Interviewer: The target is methylated-DNA--protein-cysteine methyltransferase from a Saprospiraceae bacterium: MQSPTYFDFISSPIGFWTVEANDSAITAIKYDKNKPHILINPSSITDRAKQQLIEYFDNERTTFDLPLNTSEYSSFYKAVWSAVEEIPYGKTSSYSQVAHHINNPKSVRAVGMANGKNPFPIIIPCHRVIGKDNSLTGYASGIKIKKWLLEHEGSIPVQKMLFE

The starting nanobody, numbered sequentially along its chain, is: QVQLVESGGGSVQAGGSLRLSCAASGVTESIRRMGWFRQAPGKQREFVAAIPRSGRYTYYADSVKGRFTITRDNAKNTMYLQMDSLKPEDTAVYYCNAKVRVDGGRPLDYWGQGTQVTVSS

Predicted structure:
């Protein structure tokens, strides 16, 4: 334990979000339905991330200004997340569109896997990547969170999503 | 550091067309997404259009979809907004935006000074 990991959390309408950081960047954002049982160890970086997430959930922020540590991830994962980060607030893209954006149009399934393994949800907006059809008909914990975030951003109507 | 300069604004009658340009200079290799935002008097700045670095897909505000076309020439470091079928409600100052993220760093947003578009009825 030569370099402490900093972490803290926030409450949101859909549960709790833990922010993890090293000395220079955010290393992870993690969702918990229930209040996390952690000993907080805050830093200026975790404080900054908490403030921006609070503002996002309060409809006061649509973009993030936070350093992210991606050094441990493959070039393919970084390319996918870089493409996903370019999707504007209130807009969506398909998995196929992301695959085309990274100039690898046959990689749609691998793009879906990389999008699902995003260590920085909300900040890298993986919730803005959707299927063209019934990709939201399943009830995994991630899908309900994804639907809520899309409704929060105004990219999908609440009544239409509930009946499709 | 990136500098953005808009041009092509002006006054037109409703139904007319204008083409905005945004020229980028400085450290342009790191530019990712570029886009257009606009601000009418007394209103908040609103999203108009965006184009990723790849140029393969574009995003538009619902109010301009089908009338505006965003394009990008990475060799010239210039982005364009073709505005057709203009309406008086398109009257605003239009701002060019470029997003830069150097590996692992904080994202930086650069903004132009703005160019006025006025659409008269």
């Amino acid at each position: 334990m030569q370099s402490p990991t900093y972490f803290d959390f926030i409450s949101s309408p859909i549960g709790f979000w833990t922010v993890e950081a090293n000395d220079s960047a955010i290393t992870a954002i993690k969702y918990d339905k229930n209040k996390p049982h952690i000993l907080i160890n805050p830093s200026s970086i975790t404080d900054r991330a908490k403030q921006q997430l609070i503002e996002y959930f309060d409809n006061e922020r649509t973009t993030f200004d936070l350093p992210l540590n991606t050094s441990e991830y493959s070039s393919f994962y970084k390319a996918v997340w870089s493409a996903v980060e370019e999707i504007p607030y209130g807009k969506t893209s398909s998995y196929s569109q992301v695959a085309h954006h990274i100039n690898n149009p046959k990689s749609v399934r691998a793009v879906g896997m990389a999008n699902g393994k995003n260590p920085f949800p909300i900040i890298i907006p993986c919730h803005r990547v959707i299927g063209k059809d019934n990709s939201l008909t399943g009830y995994a914990s991630g899908i309900k969170i994804k639907k809520w975030l899309l409704e929060h951003e105004g990219s999908i109507p609440v009544q239409k999503m509930l009946f499709e | 550091q990136v500098q953005l300069v808009e041009s092509g604004g002006g006054s037109v009658q409703a139904g007319g067309s204008l083409r905005l340009s945004c020229a980028a200079s400085g450290v342009t290799e790191s530019i990712r997404r570029m886009g257009w935002f606009r601000q009418a008097p007394g209103k908040q700045r609103e999203f108009v259009a965006a184009i990723p670095r790849s140029g393969r897909y574009t995003y538009y505000a619902d109010s301009v979809k089908g009338r505006f076309t965003i394009t990008r020439d990475n060799a010239k470091n210039t982005m364009y907004l073709q505005m057709d079928s203009l309406k008086p409600e398109d009257t605003a100052v239009y701002y060019c935006n470029a997003k830069v993220r150097v590996d692992g760093g904080r994202p930086l947003d650069y903004w132009g000074q703005g160019t006025q578009v006025t659409v008269s009825s």

Designer: Every structure and binding outcome here comes from a model, and none is measured.

Interviewer: True or false: K99R/P107R weakens the binder.

Designer: False, predicted binding is much stronger. In CDR3, K99 only grazes the target's E85, whereas R99 rests against target T63 and hydrogen-bonds to the backbone of F64. R107 gives up proline's packing on target D65 and L66 for a salt bridge with E85. Arginine's reach and charge plausibly suit this acidic patch, though neither substitution can take sole credit. This becomes the working design.

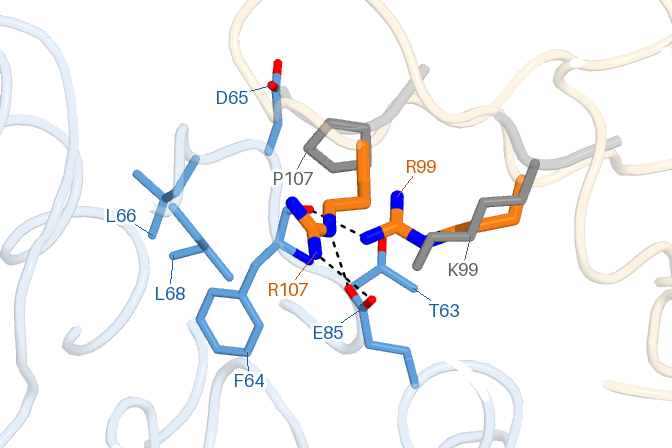
K99R/P107R beside target T63, F64, D65 and E85, with old side chains gray, new ones orange and target residues blue. In every panel, a dashed line is a polar contact in that particular model; the text follows the consensus of the predictions, so the two can differ.

Interviewer: Does R33Y/G105Y bind more tightly or more loosely than the working design?

Designer: Far more loosely, the model predicts, and it finds no reliable pose. R33 in CDR1 hydrogen-bonds with target E86 and lies against P88, while G105 in CDR3 skims target residues 66 to 68. Tyrosine removes a positive charge at one site and may crowd the other.

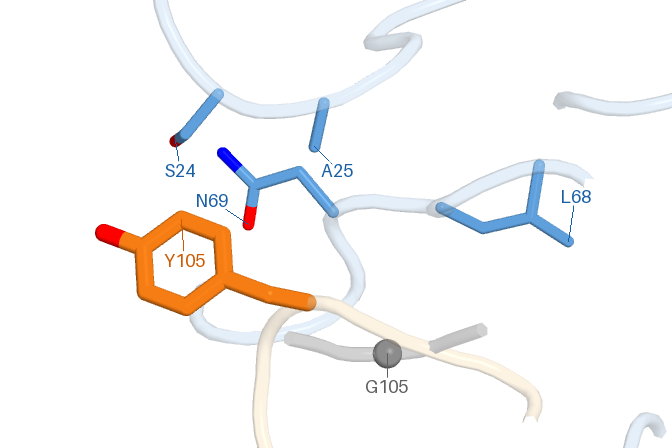
G105Y near target L68 and N69.

Interviewer: Could P52L/G104N give a tighter hold?

Designer: No, the predicted hold is much looser, with no dependable placement. P52 in CDR2 sits against target E86 and H101, and G104 in CDR3 brushes target P67. Both substitutions add bulk and alter backbone flexibility, so either could disturb its loop.

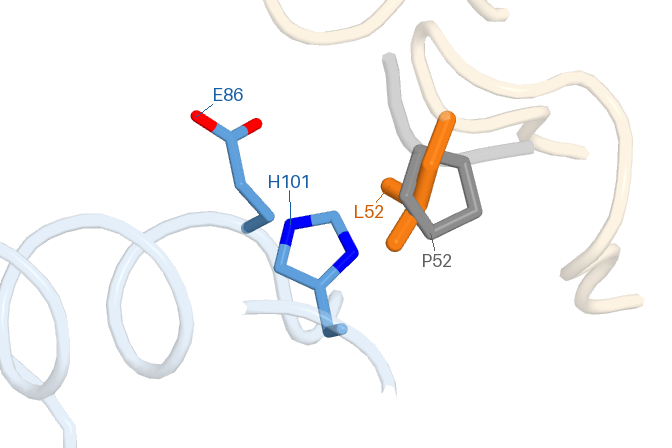
P52L beside target E86 and H101.

Interviewer: How does Y57W/R101Y fare?

Designer: Much worse in the prediction, and its pose is uncertain. The binder's Y57, in CDR2, leans on target Q97, where tryptophan may be too large. Its R101, in CDR3, hydrogen-bonds to target S82 and pairs with E85, a salt bridge tyrosine cannot make.

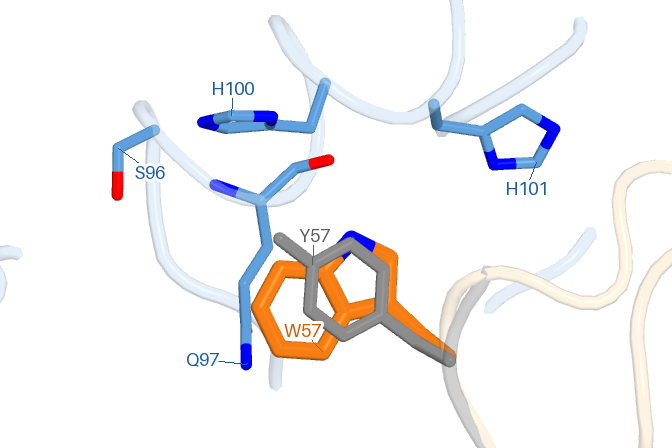
Y57W near target Q97, H100 and H101, overlaid on the earlier design's pose.

Interviewer: Could R53G/R99T cost some grip?

Designer: Yes, the computed grip loosens sharply, leaving no trustworthy pose. R53 in CDR2 bonds to target E86 through its backbone, which glycine could keep but might make too mobile. Threonine at 99 is probably too short to reach target T63 and F64 as arginine does.

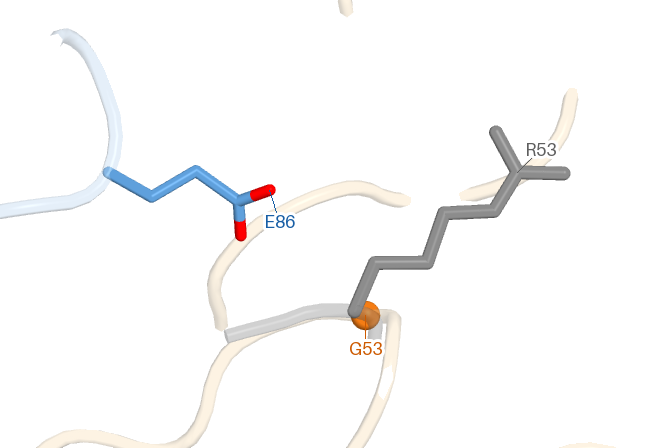
R53G beside target E86.

Interviewer: True or false: P52V alone makes a weaker binder.

Designer: True, it is predicted to be far weaker, and the model cannot place it confidently. Valine is close to proline in size and might be expected to fit against target E86 and H101, so the contacts don't explain this.

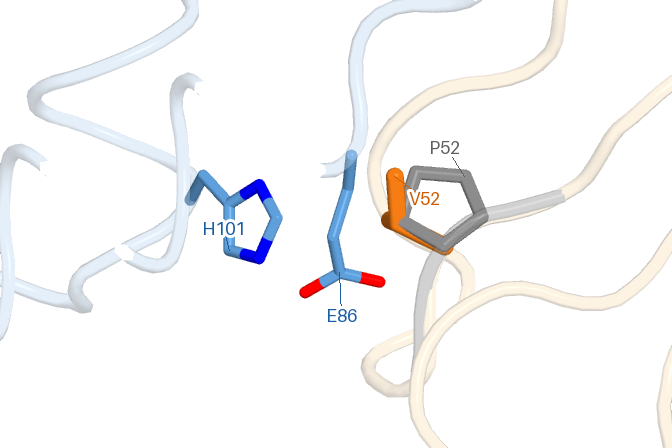
P52V beside target E86 and H101, overlaid on the earlier design's pose.

Interviewer: Is binding tighter or looser with R106T?

Designer: Much looser by prediction, without a convincing pose. R106 in CDR3 forms a salt bridge with target D65 and touches P67, though it also lies near the like-charged R48. Threonine removes both attraction and repulsion, and in this design the attraction may matter more.

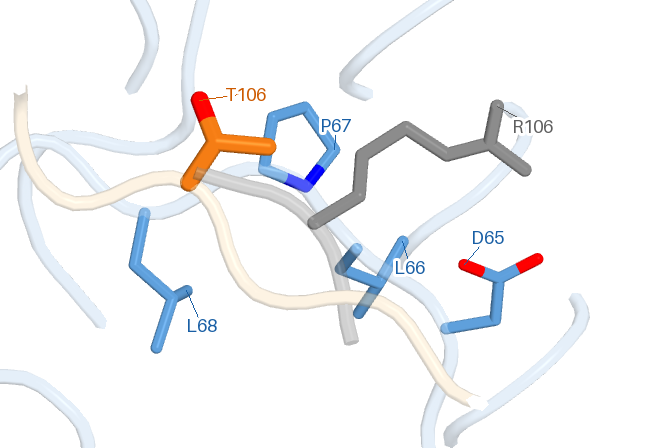
R106T near target D65, L66 and P67.

Interviewer: Could P52R/R56N tighten the hold?

Designer: No, the modelled hold is far looser and the pose unresolved. R56 in CDR2 hydrogen-bonds to the backbone of target H101 and lies along H101 and N103. Asparagine has less reach, and arginine at 52 may not fit beside target E86 despite its complementary charge.

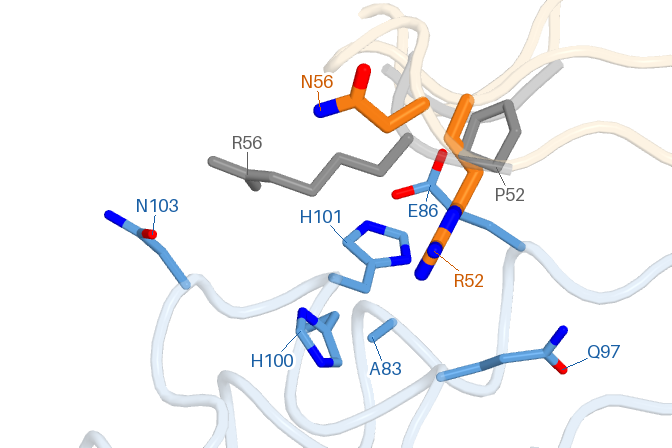
P52R/R56N near target E86, H101 and N103, overlaid on the earlier design's pose.

Interviewer: How does Y59H/G104L compare with the working design?

Designer: It is predicted to fare far worse, with no settled placement. Y59 in CDR2 covers target I87, P88 and K91 and hydrogen-bonds to S93. The smaller histidine probably cannot do both jobs, although leucine at 104, near target P67, could also be responsible.

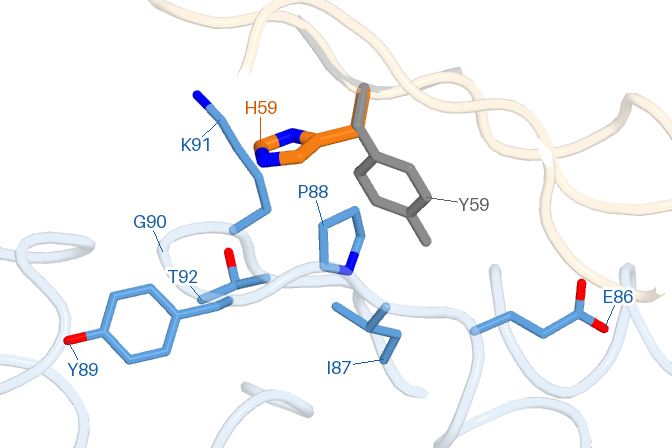
Y59H near target I87, P88 and K91, overlaid on the earlier design's pose.

Interviewer: Could P52N/R56T loosen the grip?

Designer: Yes, greatly, according to the model, which offers no firm pose. Asparagine puts a polar group where proline meets target E86 and H101, and threonine shortens the side chain lying along H101 and N103. Their effects can't be separated.

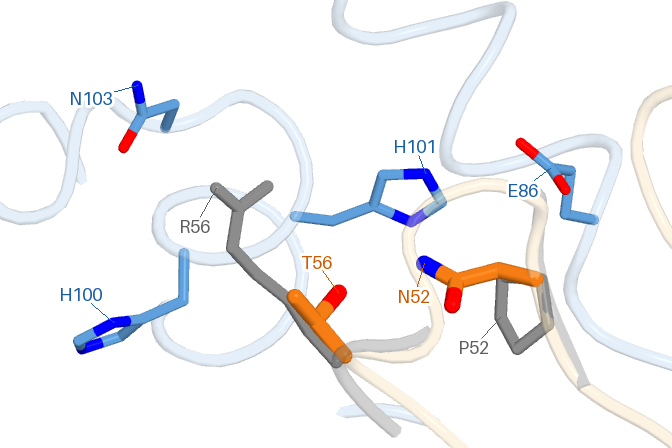
P52N/R56T near target E86, H101 and N103, overlaid on the earlier design's pose.

Interviewer: True or false: P52D/R106K weakens binding.

Designer: True, predicted binding drops steeply and the pose is in doubt. Aspartate at 52 would bring a negative charge next to target E86. Lysine at 106 keeps the charge that pairs with target D65, so aspartate is the likelier cause, but that is an inference.

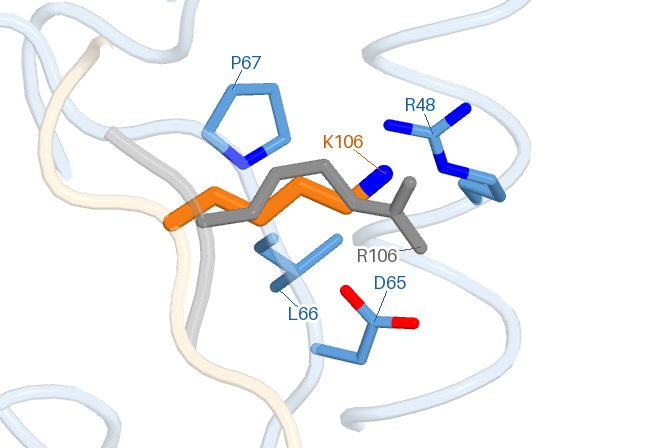
R106K near target R48, D65 and P67, overlaid on the earlier design's pose.

Interviewer: Does R33K/L108Y bind more tightly or more loosely?

Designer: Far more loosely in the model, with no credible pose. Lysine keeps R33's charge but lacks its broad hydrogen-bonding tip for the stretch around target E86. L108 in CDR3 rests on target D65, where tyrosine might be too bulky.

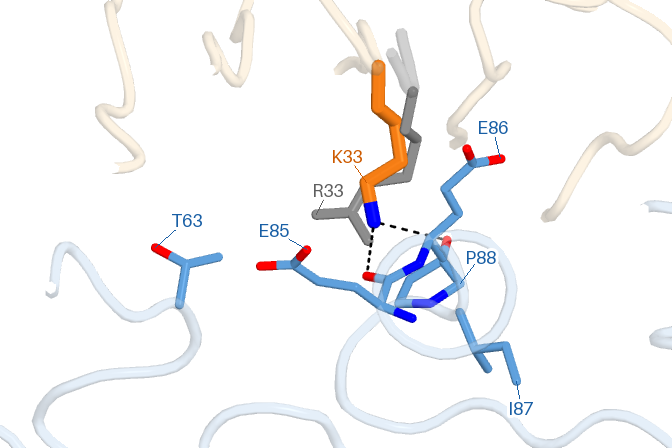
R33K near target E85, E86 and P88.

Interviewer: Could Y57R give a firmer hold?

Designer: No, the predicted hold is much weaker, and no placement is reliable. An uncharged ring lying on target Q97 becomes a flexible, charged chain. That suggests this spot prefers neutral packing.

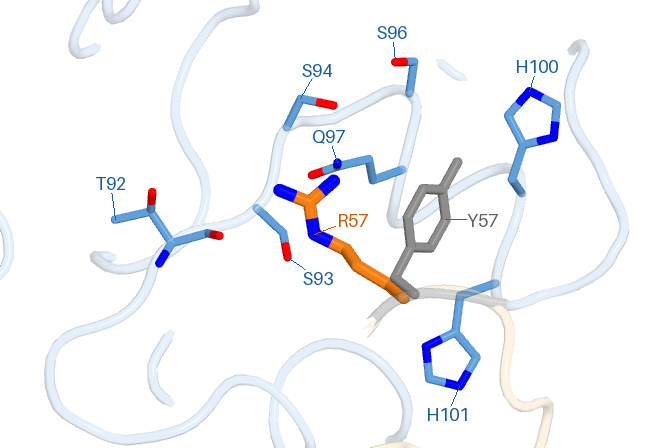
Y57R near target Q97, H100 and H101, overlaid on the earlier design's pose.

Interviewer: How does R56G fare?

Designer: Far worse by prediction, again without a clear pose. Glycine leaves no side chain to meet target H101 and N103. It also makes CDR2 more flexible, so the cause could be loop shape as much as lost contact.

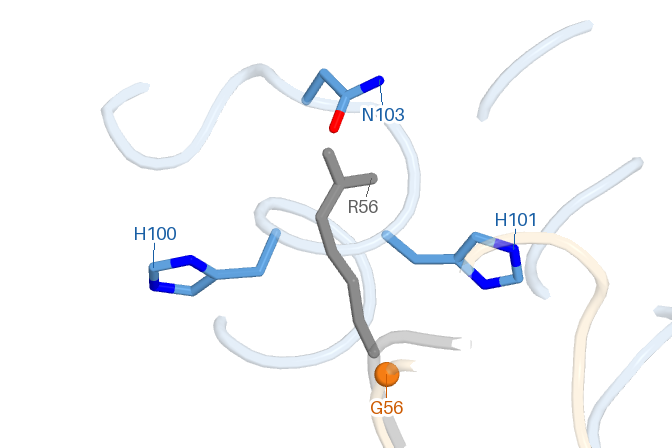
R56G near target H100, H101 and N103.

Interviewer: Could R32G cost the binder some grip?

Designer: No, the predicted grip tightens. R32 in CDR1 has a hydrogen bond to target S82 and a salt bridge with E86, while glycine hardly reaches E86, so the local contacts don't explain the gain. The binder may settle differently: its R99 gains a salt bridge with target E85, and its S54 and R56 add contacts with H101 and H100. Some bonds go, including binder D62's salt bridge with target K91. R32G joins the working design.

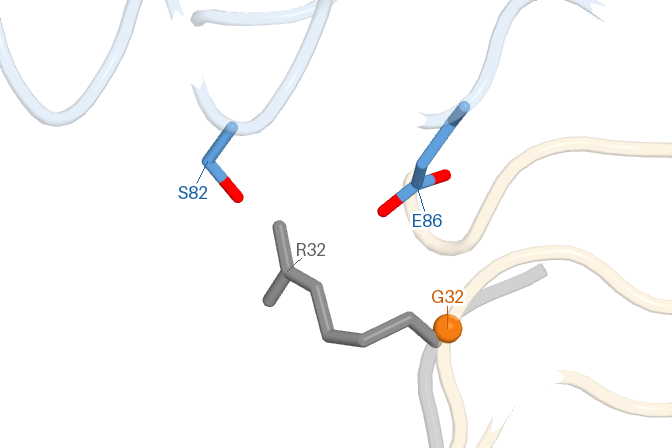
R32G near target S82 and E86.

Interviewer: True or false: Y59R makes a weaker binder.

Designer: True, much weaker in the prediction, with no secure pose. Arginine replaces the ring covering target I87 and P88 and the hydroxyl that bonds to S93, and it brings positive charge near K91. This substitution stands alone, so it is good evidence that tyrosine suits the site.

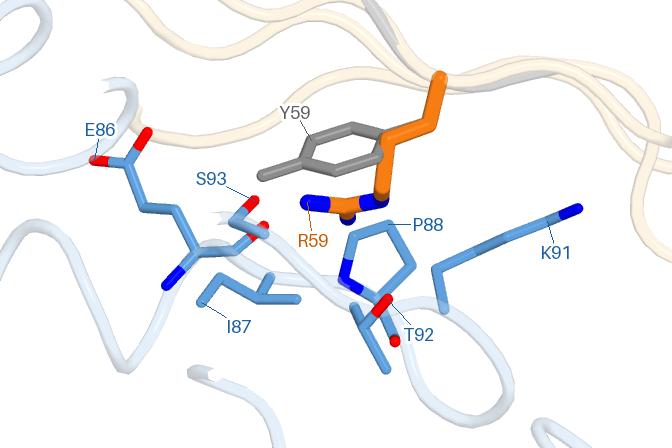
Y59R near target I87, P88, K91 and S93, overlaid on the earlier design's pose.

Interviewer: Is P52V/Y57L tighter or looser than the working design?

Designer: Tighter, the model predicts. Proline at 52 now touches only target H101, whereas valine meets both E86 and H101. Leucine at 57 keeps tyrosine's contact with target Q97 and adds H101, so two compact nonpolar groups appear to fit well around that histidine. P52V alone fares badly in the earlier design, which suggests it depends on Y57L, R32G or both. Both substitutions enter the working design.

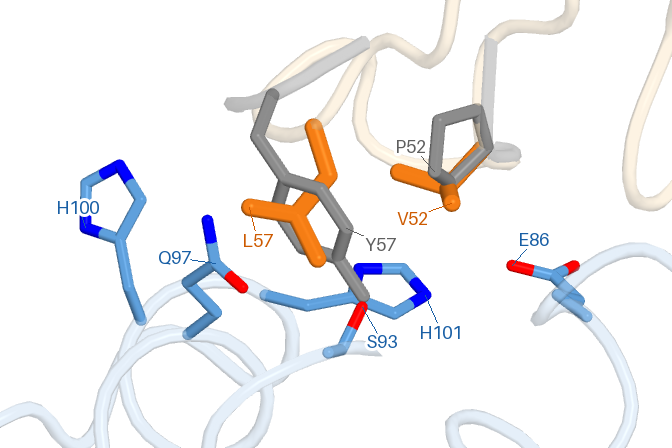
P52V/Y57L near target E86, Q97 and H101.

Interviewer: Could R56S/R106T tighten the hold?

Designer: No, the predicted hold stays similar. S56 only skims target H100 and H101, giving up arginine's packing and hydrogen bond. T106 still rests on target D65 and L66, losing the D65 salt bridge but also the repulsion from R48. The binder's R53 gains a salt bridge with target E86, which may compensate. Given the earlier results for R106T and R56G, the need for these arginines seems to depend on their surroundings. The working design is unchanged.

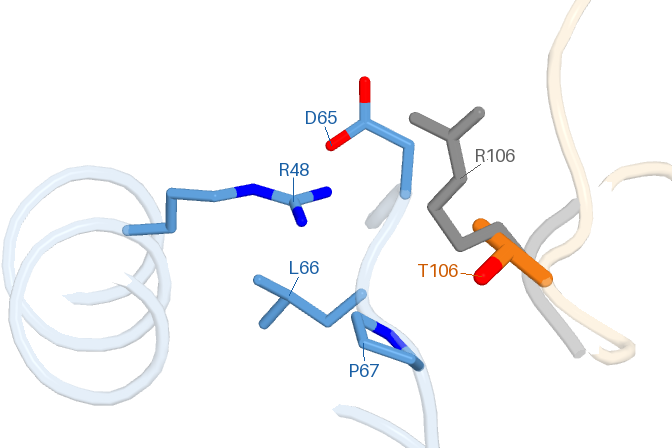
R106T near target R48, D65, L66 and P67.

Interviewer: Which design is best overall?

Designer: The one carrying R32G/P52V/Y57L/K99R/P107R, which has a confidently modelled interface and far better predicted binding than the start: QVQLVESGGGSVQAGGSLRLSCAASGVTESIGRMGWFRQAPGKQREFVAAIVRSGRLTYYADSVKGRFTITRDNAKNTMYLQMDSLKPEDTAVYYCNARVRVDGGRRLDYWGQGTQVTVSS

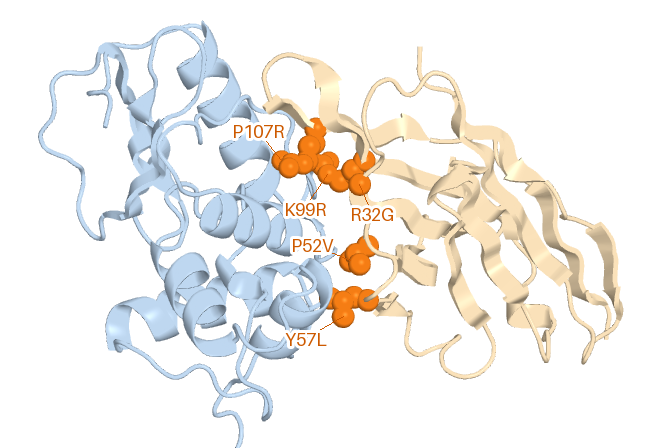
The final complex, with the target pale blue, the binder pale orange and side chains that differ from the start as orange spheres.

Interviewer: What does this target want from a binder?

Designer: The predictions favor long, positive side chains around its acidic residues: binder R99 and R107 at target E85, with R99 also reaching T63 and F64, and binder R33 at E86. They favor tyrosine at binder position 59 against target I87, P88, K91 and S93, alongside framework F47. Around target Q97 and H101, they favor the compact nonpolar pair V52 and L57, in a binder that also has glycine at 32.

They disfavor arginine at binder positions 57 and 59, and glycine at 56. Larger or polar residues at 52, and replacements for the glycines at 104 and 105, also look risky, though those appear only in paired substitutions. Binder R56 and R106 can be exchanged together for small polar residues in the final design with little predicted change, so each substitution is best judged in the design that will carry it.